Side-chain changes in a minibinder against a STAS/SEC14 domain-containing protein

Target sequence: MYAITFRHDLNLLDIRWTGLFDEAGVNAYADELLRRFREAGFRIGYRLRMDMSGCSVQPVEAAAAINRRLGNFPRASRIAIVTGSAITRLQVKRFMTQPYLRIFAAAGEALDWLVAGDGEVAAA

Starting binder sequence: RRKVSRREFEAIVENIRYYIEEYRRRPGGDKRVLREAQALYAELSQRREAEFTEDQLERLQRIALGME

The two are predicted to dock like this:
């Protein structure tokens, strides 16, 4: 289903999906994420990892429902998507147009990018 | 690699069809739609022995050719 972890030491919201959502699953996921985000005290500027490597592409209706529930979610400063699936990449690009979004094949590469400075680490 | 479930396969088919329909609505996109569908099919087929049945592969091919 899903796992949500708040890494305050890294200012990181770390999410993993391991199955396909139906509408009830989307609502449960969105309700929990919204509640826990408010409780965690994260604000604009946090980093987000979405690990989708443990599931196939979501059904079209499930992706649309996720976008309806979470399309206005507080903006992360960097978003890393983890997937090796071309069709999942296309789905992500249809729904997520944030300029600081990158897609990685491996969770480790995603994390390295998320915890690097604002590109200044690469310059330093 | 494991075989995809029926639900997973239907989600893949839905997404490919949705992608193809989106590109068909664009001017001058017909040949691009076919090439994109064929490219998606080729990429998915690289995983075929572990993930898809013969019937599923045939269905993906028909979709890529615009027959469904």
């Amino acid at each position: 289903m899903y796992a949500i972890t708040f890494r305050h030491d890294l200012n990181l919201l770390d999410i993993r999906w391991t199955g396909l959502f139906d509408e009830a699953g989307v609502n449960a996921y969105a309700d929990e994420l919204l509640r826990r985000f408010r409780e965690a005290g994260f604000r604009i500027g946090y980093r987000l990892r979405m690990d989708m490597s443990g599931c196939s592409v979501q059904p079209v209706e499930a992706a649309a429902a996720i976008n309806r529930r979470l399309g206005n979610f507080p903006r992360a400063s960097r978003i890393a998507i983890v997937t090796g699936s071309a069709i999942t990449r296309l789905q992500v690009k249809r729904f997520m147009t944030q300029p600081y979004l990158r897609i990685f094949a491996a969770a480790g590469e995603a994390l390295d990018w998320l915890v690097a400075g604002d590109g200044e680490v690469a310059a330093a | 690699r494991r075989k995809v479930s029926r639900r997973e396969f239907e989600a893949i088919v839905e997404n490919i069809r949705y992608y193809i329909e989106e590109y068909r609505r664009r001017p001058g996109g017909d040949k691009r739609v076919l090439r994109e569908a064929q490219a998606l099919y080729a990429e998915l087929s690289q995983r075929r022995e572990a993930e898809f049945t013969e019937d599923q592969l045939e269905r993906l091919q028909r979709i890529a050719l615009g027959m469904e």

All structures and outcomes described here are computed predictions, and none has been checked by a binding measurement.

Round 1. R7I+N15W alters two residues in the binder's first helix. Arg7 lies against target Leu20 and hydrogen-bonds to the backbone of Leu20 and Phe21. Asn15 rests on target Val57 and Ile87 and bonds to Gln91, Arg94 and the Gln58 backbone. The calculation disfavors the pair relative to the starting design. The variant cannot be placed reliably, plausibly because neither new side chain can reproduce those hydrogen bonds.

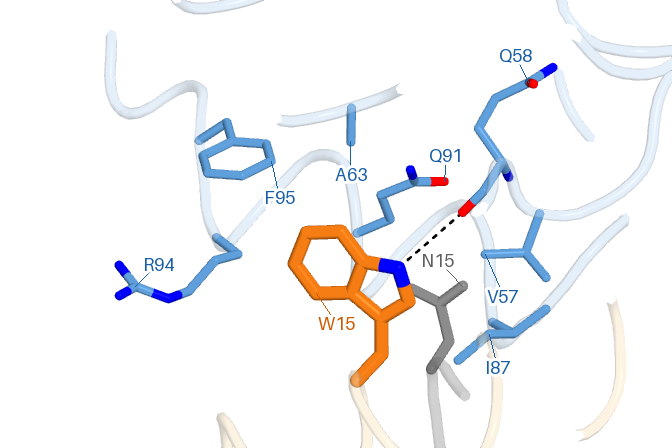
N15W near target Val57, Gln58, Gln91 and Arg94, with the old side chain gray, the new one orange and the target's residues blue. Dashes in these pictures mark polar contacts in a single prediction; only those that persist from model to model count as bonds in the text.

Round 2. I12K+E14D is also made on the starting design, where Ile12 touches target Val57, and Glu14 contacts target Val60 and bonds to its backbone. By the model, this variant is far less likely to bind. No dependable complex emerges. A charge beside a valine or the shorter reach of aspartate could be responsible.

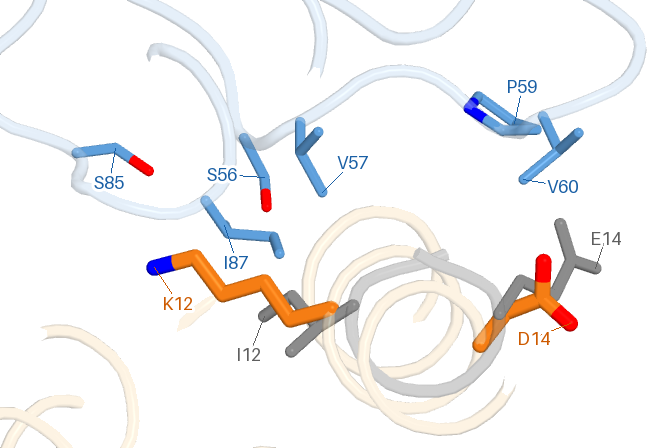
I12K and E14D overlaid on the earlier pose, near target Val57, Pro59 and Val60.

Round 3. I16L changes a first-helix residue that only grazes target Ile87. It is strongly favored by the calculation and is carried forward. Leu16 makes no lasting target contact, but binder Tyr19 and Gln61 gain hydrogen bonds to the backbone of target Ile87 and Ala86, respectively, and binder Leu60 meets Ile87. The effect seems indirect: moving the side chain's branch point may let the helices settle better against the target.

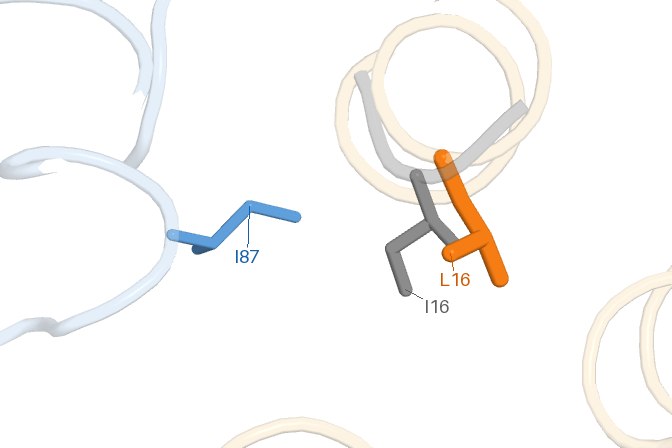
I16L beside target Ile87.

Round 4. R7P+E14V+E22D+L60Y replaces Arg7 and Glu14, both bonded to target backbone, along with Glu22, which forms a salt bridge with target Arg94, and third-helix Leu60, which touches target Ile87. The set is expected to reduce affinity sharply. The model finds no convincing arrangement. Proline is one suspect, since it disturbs helices and cannot donate hydrogen bonds, but its effect is not isolated.

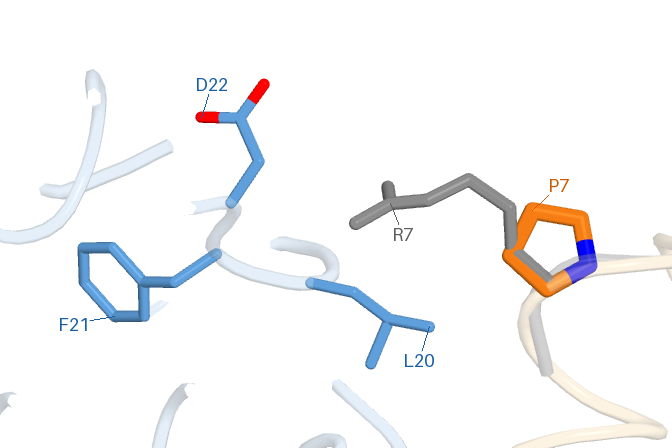
R7P overlaid on the earlier pose, near target Leu20, Phe21 and Asp22.

Round 5. M67D acts on the binder's third helix, where Met67 lies against target Leu90. The calculation heavily disfavors it. No reliable complex is predicted, probably because a short, charged aspartate is a poor partner for a leucine that flexible, nonpolar methionine can cover.

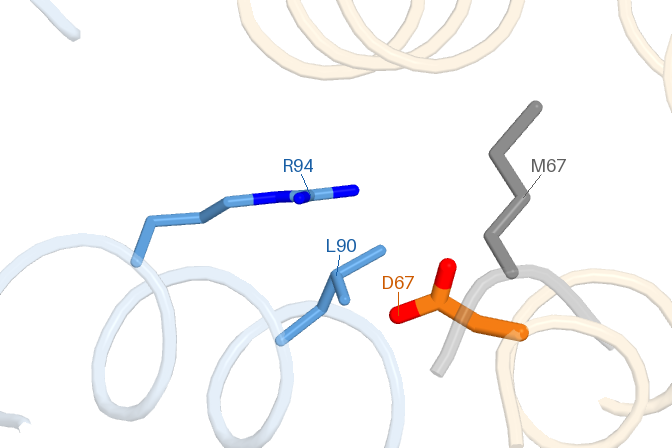
M67D overlaid on the earlier pose, near target Leu90 and Arg94.

Round 6. The changes are A11V+E14V+Y19L+R26K. Ala11 touches target Pro59, Glu14 holds target Val60, and Tyr19 contacts target Ile87, Leu90 and Gln91, while Arg26, in a binder loop, has no regular partner. The variant is less likely to bind, by the model. Val11 spreads over target Val57, Gln58 and Pro59, but Val14 lets go of Val60, and Leu19 keeps only nonpolar contacts with Ile87 and Leu90. The losses may outweigh the added packing.

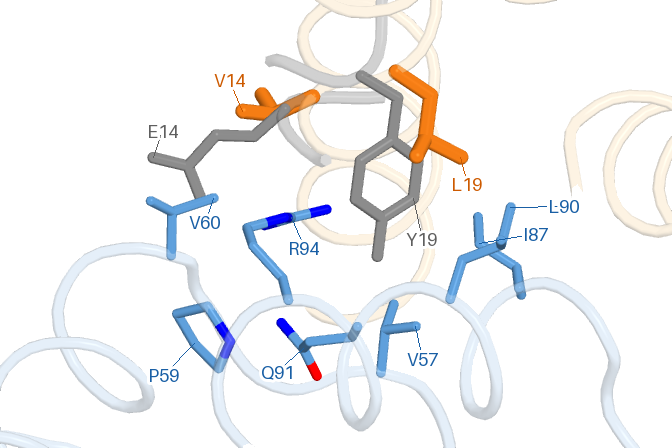
Y19L and E14V with target Val60, Ile87, Leu90 and Gln91.

Round 7. R26W changes only the loop arginine, which has no persistent contact with the target. A large reduction in affinity is expected. The variant has no trustworthy placement, and the contacts do not explain why.

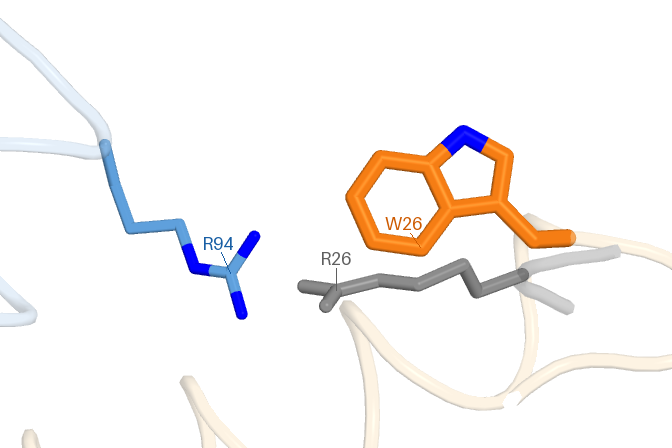
R26W overlaid on the earlier pose, near target Arg94.

Round 8. E8L+M67I replaces first-helix Glu8, which hydrogen-bonds to target Ser56, and Met67, the partner of target Leu90. This pair is strongly disfavored by the calculation. Its binding geometry is unresolved. Leucine cannot make the bond to serine, and isoleucine, though nonpolar, branches near the backbone and lacks methionine's reach, so either change could matter.

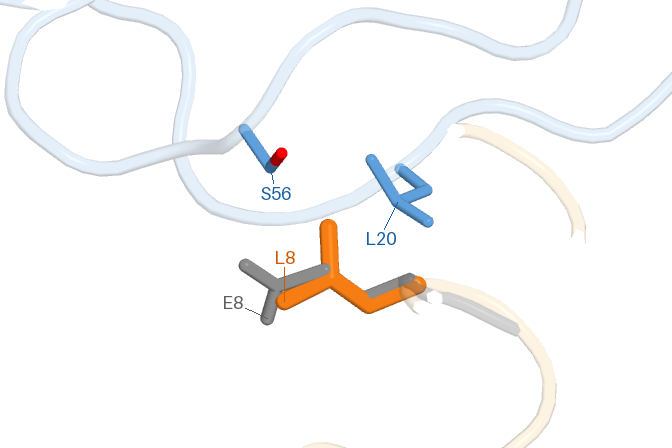
E8L overlaid on the earlier pose, near target Leu20 and Ser56.

Round 9. Y18L+Y19A exchanges two aromatic residues in the first helix. Tyr18 touches target Val60, while Tyr19 lies across target Ile87, Leu90 and Gln91 and bonds to the backbone there. The pair is expected to enhance affinity greatly and joins I16L in the best design so far. Leu18 contacts both Val60 and Arg94 of the target, Ala19 only brushes the surface, and binder Gln61 gains a bond to the target's Gly84 backbone. Some interactions disappear, including binder Glu14's bond to Val60 and binder Glu68's salt bridge with target Lys93. Smaller side chains may allow a better overall fit that outweighs these losses.

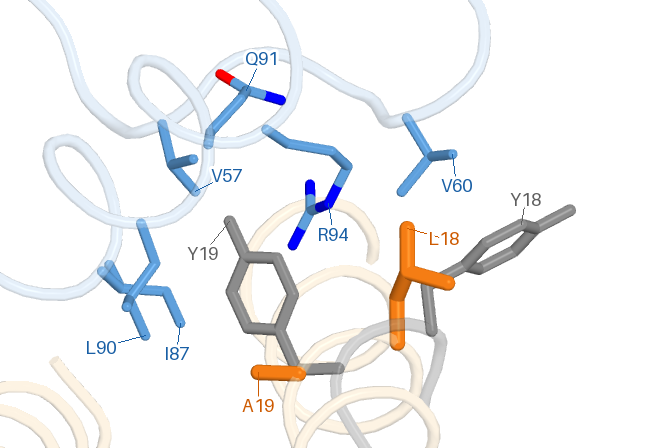
Y18L and Y19A with target Val60, Ile87, Leu90 and Arg94.

Round 10. R7K+L18G replaces Arg7, which touches target Leu20 and bonds to the Phe21 backbone, and Leu18, which meets target Val60 and Arg94. By the model, binding becomes much less likely. Lys7 merely skims target Leu20 and Asp22, and Gly18 hardly reaches Arg94. Positive charge alone may not substitute for arginine's hydrogen-bonding group, and glycine both removes packing and tends to loosen a helix.

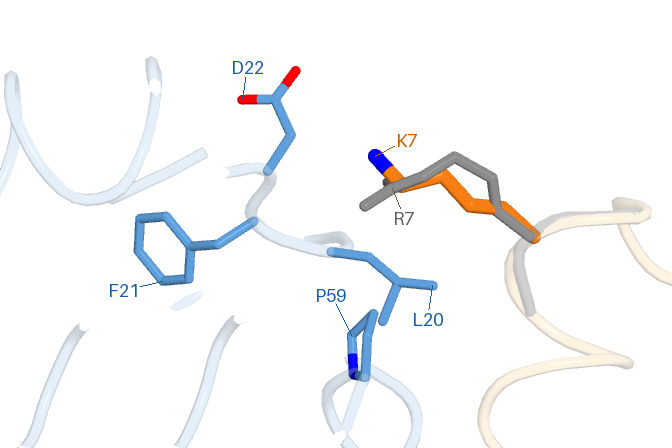
R7K with target Leu20, Phe21 and Asp22.

Round 11. I12K+Q61D changes Ile12, now only lightly touching target Ser56 and Val57, and third-helix Gln61, which rests on target Ala86 and bonds to the backbone of Gly84 and Ala86. Predicted affinity is about unchanged, and the pair is not kept. Lys12 stays peripheral, Asp61 loses the bonds, and binder Leu65 and Met67 lose their packing. The contacts do not explain why this costs so little. Lysine at position 12 appears tolerable here, so it cannot simply be blamed for round 2.

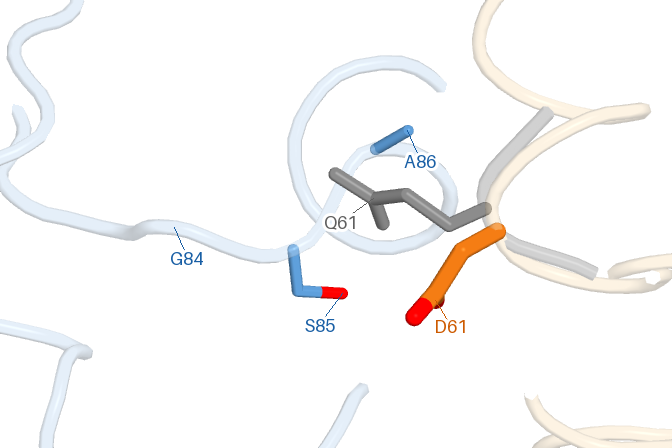
Q61D with target Gly84, Ser85 and Ala86.

Round 12. In E8R+E14D+A19M+A64L, the outgoing Glu8 and Glu14 touch target Ser56 and Val60, respectively. Ala19 grazes target Ile87, Leu90 and Arg94, and third-helix Ala64 sits on target Ala86 and Ile87. The calculation disfavors the combination. Arg8 keeps Ser56 and Asp14 nearly loses Val60. Met19 and Leu64 both press on Ile87 and Leu90, yet binder Gln61 loses its hold on Gly84 and Ala86. The added bulk may prop the third helix away from that site.

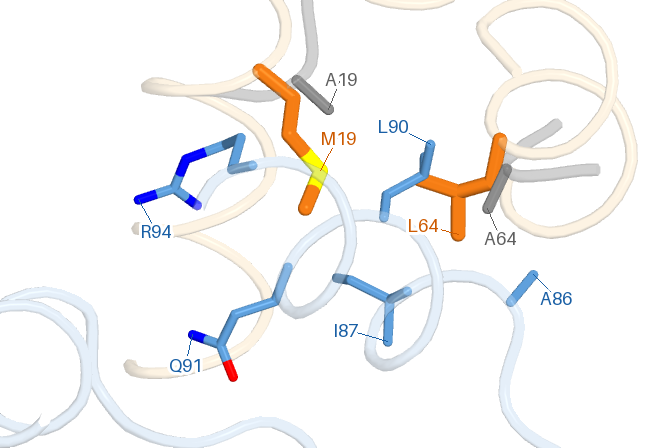
A64L and A19M with target Ala86, Ile87 and Leu90.

Round 13. R7Y+E8N+L18D+E22Q runs along the first helix. Arg7 engages target Leu20 and Phe21, Glu8 touches target Ser56, Leu18 covers target Val60 and Arg94, and Glu22 pairs with that same arginine. The result is far less likely to bind, by the model. No clear binding mode remains. Losing Arg7's backbone bond and placing a charge beside Val60 are both plausible causes.

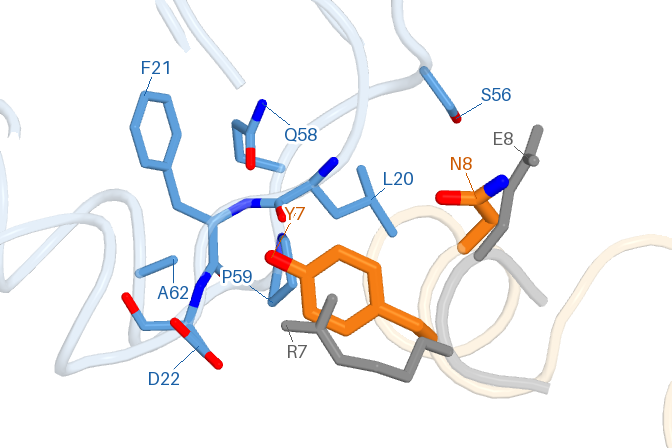
R7Y and E8N overlaid on the earlier pose, near target Leu20, Phe21 and Ser56.

Round 14. Q61S changes just the glutamine that bonds to the backbone of target Gly84 and Ala86. It is expected to reduce affinity substantially. Ser61 scarcely meets Ala86, and binder Ala64 loses target Ile87. Serine is probably too short to make the bonds, although that cannot be the whole explanation: aspartate also loses them in round 11, alongside I12K, at little cost.

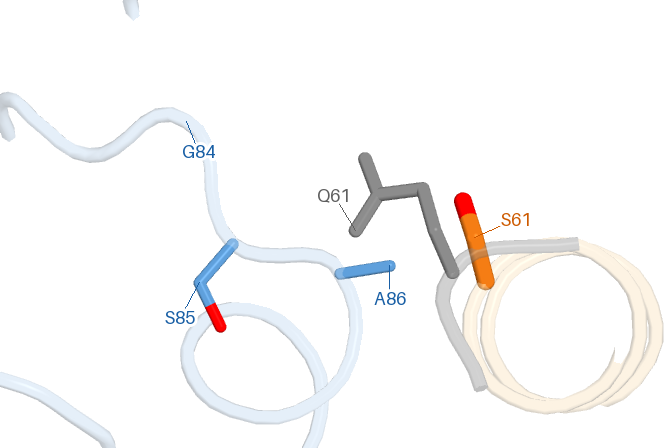
Q61S with target Gly84, Ser85 and Ala86.

Round 15. A19L+Q61R replaces the same glutamine together with Ala19, which lightly touches target Ile87, Leu90 and Arg94. The calculation disfavors this by a wide margin. The binder shifts: Leu19 meets Leu90, Arg61 finds no stable partner, and second-helix Leu40 takes over target Ala86 and Ile87 as binder Ala64 and Leu65 withdraw. The larger side chains may not fit the earlier arrangement.

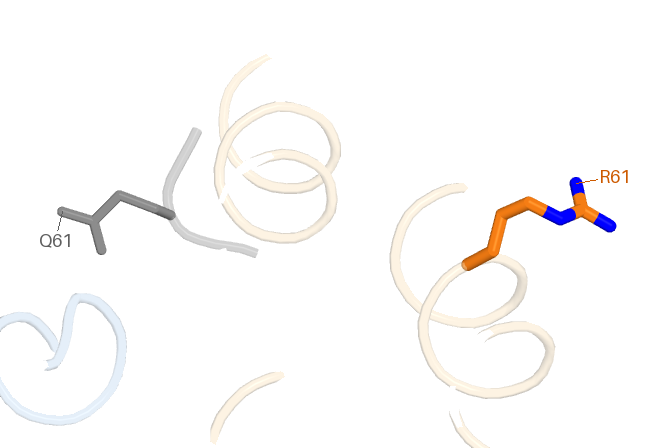
Q61R, with the old binder overlaid on the new pose and no target residue near enough to draw.

Round 16. In R1M+E22F+T53S+L65E, Arg1 and Thr53 are binder loop residues without lasting target contacts. Glu22 forms the salt bridge with target Arg94, and Leu65 touches target Ala86. The set is favored by the calculation, and all four changes enter the best design so far. Phe22 lies against Arg94, Glu65 brushes target Ala86 and Arg89, the loop residues remain unengaged, and binder Glu14 leaves target Val60. An aromatic ring can stack on arginine, and glutamate may suit the nearby positive charge, but neither change is tested alone.

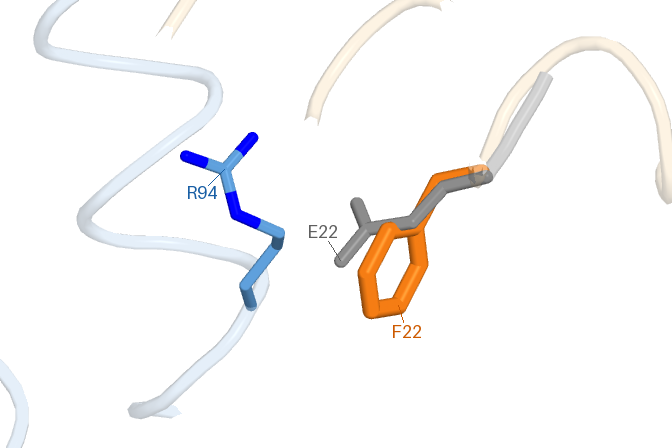
E22F beside target Arg94.

Round 17. R7V+N15T+L18Y+A19W replaces Arg7 at target Leu20 and Phe21, Asn15 with its bonds to target Gln58, Gln91 and Arg94, Leu18 at target Val60 and Arg94, and the lightly engaged Ala19. Affinity is expected to fall steeply. The model cannot settle on a complex. Lost hydrogen bonds and crowding by two large rings could each contribute.

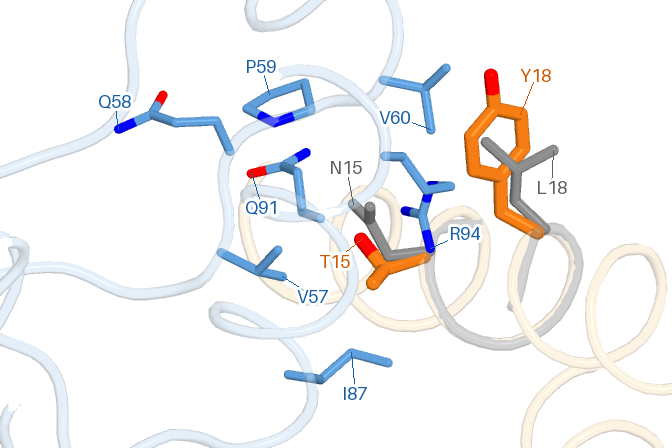
N15T and L18Y overlaid on the earlier pose, near target Gln58, Val60, Gln91 and Arg94.

Round 18. A19S+F22E+Q61N+A64L changes Ala19, which grazes the target, Phe22 on target Arg94, Gln61 at target Gly84 and Ala86, and Ala64 on target Ala86 and Ile87. The model rates the variant less likely to bind. Ser19 hydrogen-bonds to Arg94 and Glu22 restores the salt bridge, but Asn61 disengages, Leu64 trades Ala86 for target Leu90, and binder Met67 loses that leucine. The new polar contacts apparently do not make up for disturbing the third helix.

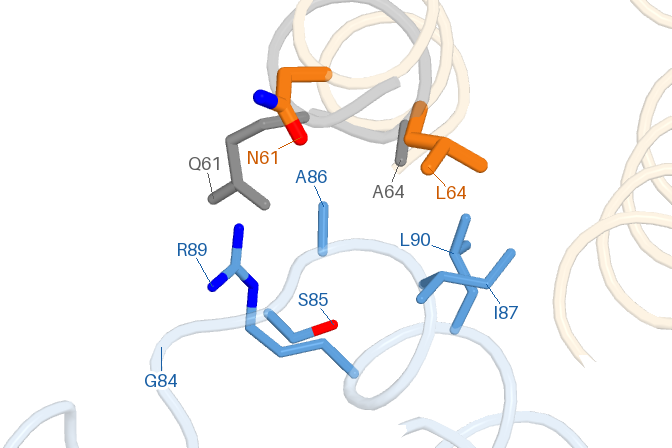
A64L and Q61N with target Gly84, Ala86, Ile87 and Leu90.

The best design overall comes from round 16 and carries R1M+I16L+Y18L+Y19A+E22F+T53S+L65E. The calculation strongly favors it over the start and predicts its interface with confidence.

Final sequence: MRKVSRREFEAIVENLRLAIEFYRRRPGGDKRVLREAQALYAELSQRREAEFSEDQLERLQRIAEGME

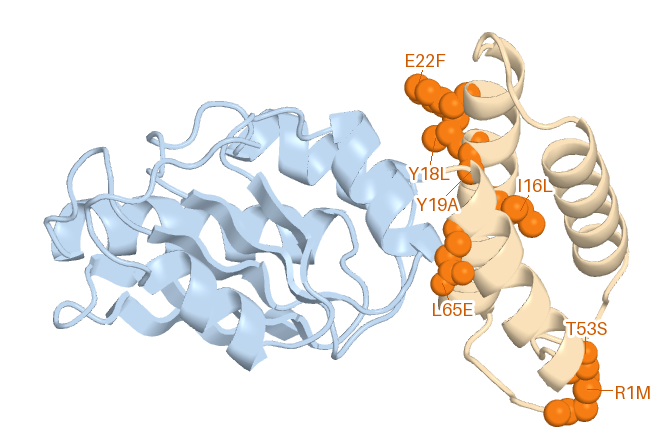
The whole final complex, with the target pale blue, the binder pale orange and the side chains that differ from the start as orange spheres.

The predictions favor a binder that combines hydrogen bonds to the target's backbone with compact nonpolar packing. On the first helix, that means Arg7 at target Leu20 and Phe21, and Asn15 linking target Gln58, Gln91 and Arg94. Further along, the preferred combination has leucine at 18 against target Val60 and Arg94, a small alanine at 19 and an aromatic ring at 22 on Arg94. These preferences all come from grouped changes, whereas leucine at 16 is favored on its own, despite making no lasting contact.

On the third helix, the predictions favor glutamine at 61 to reach the backbone of target Gly84 and Ala86, alanine at 64 against target Ala86 and Ile87, and flexible, nonpolar methionine at 67 on target Leu90. Just beyond it, binder Glu68 pairs with target Arg89.

The clearest things to avoid in the binder, by the model, are aspartate at 67, serine at 61 and tryptophan at 26. Combinations that replace Arg7, Glu14 or Asn15, put glycine or aspartate at 18, or enlarge Ala19 or Ala64 are also disfavored, even when they add contacts.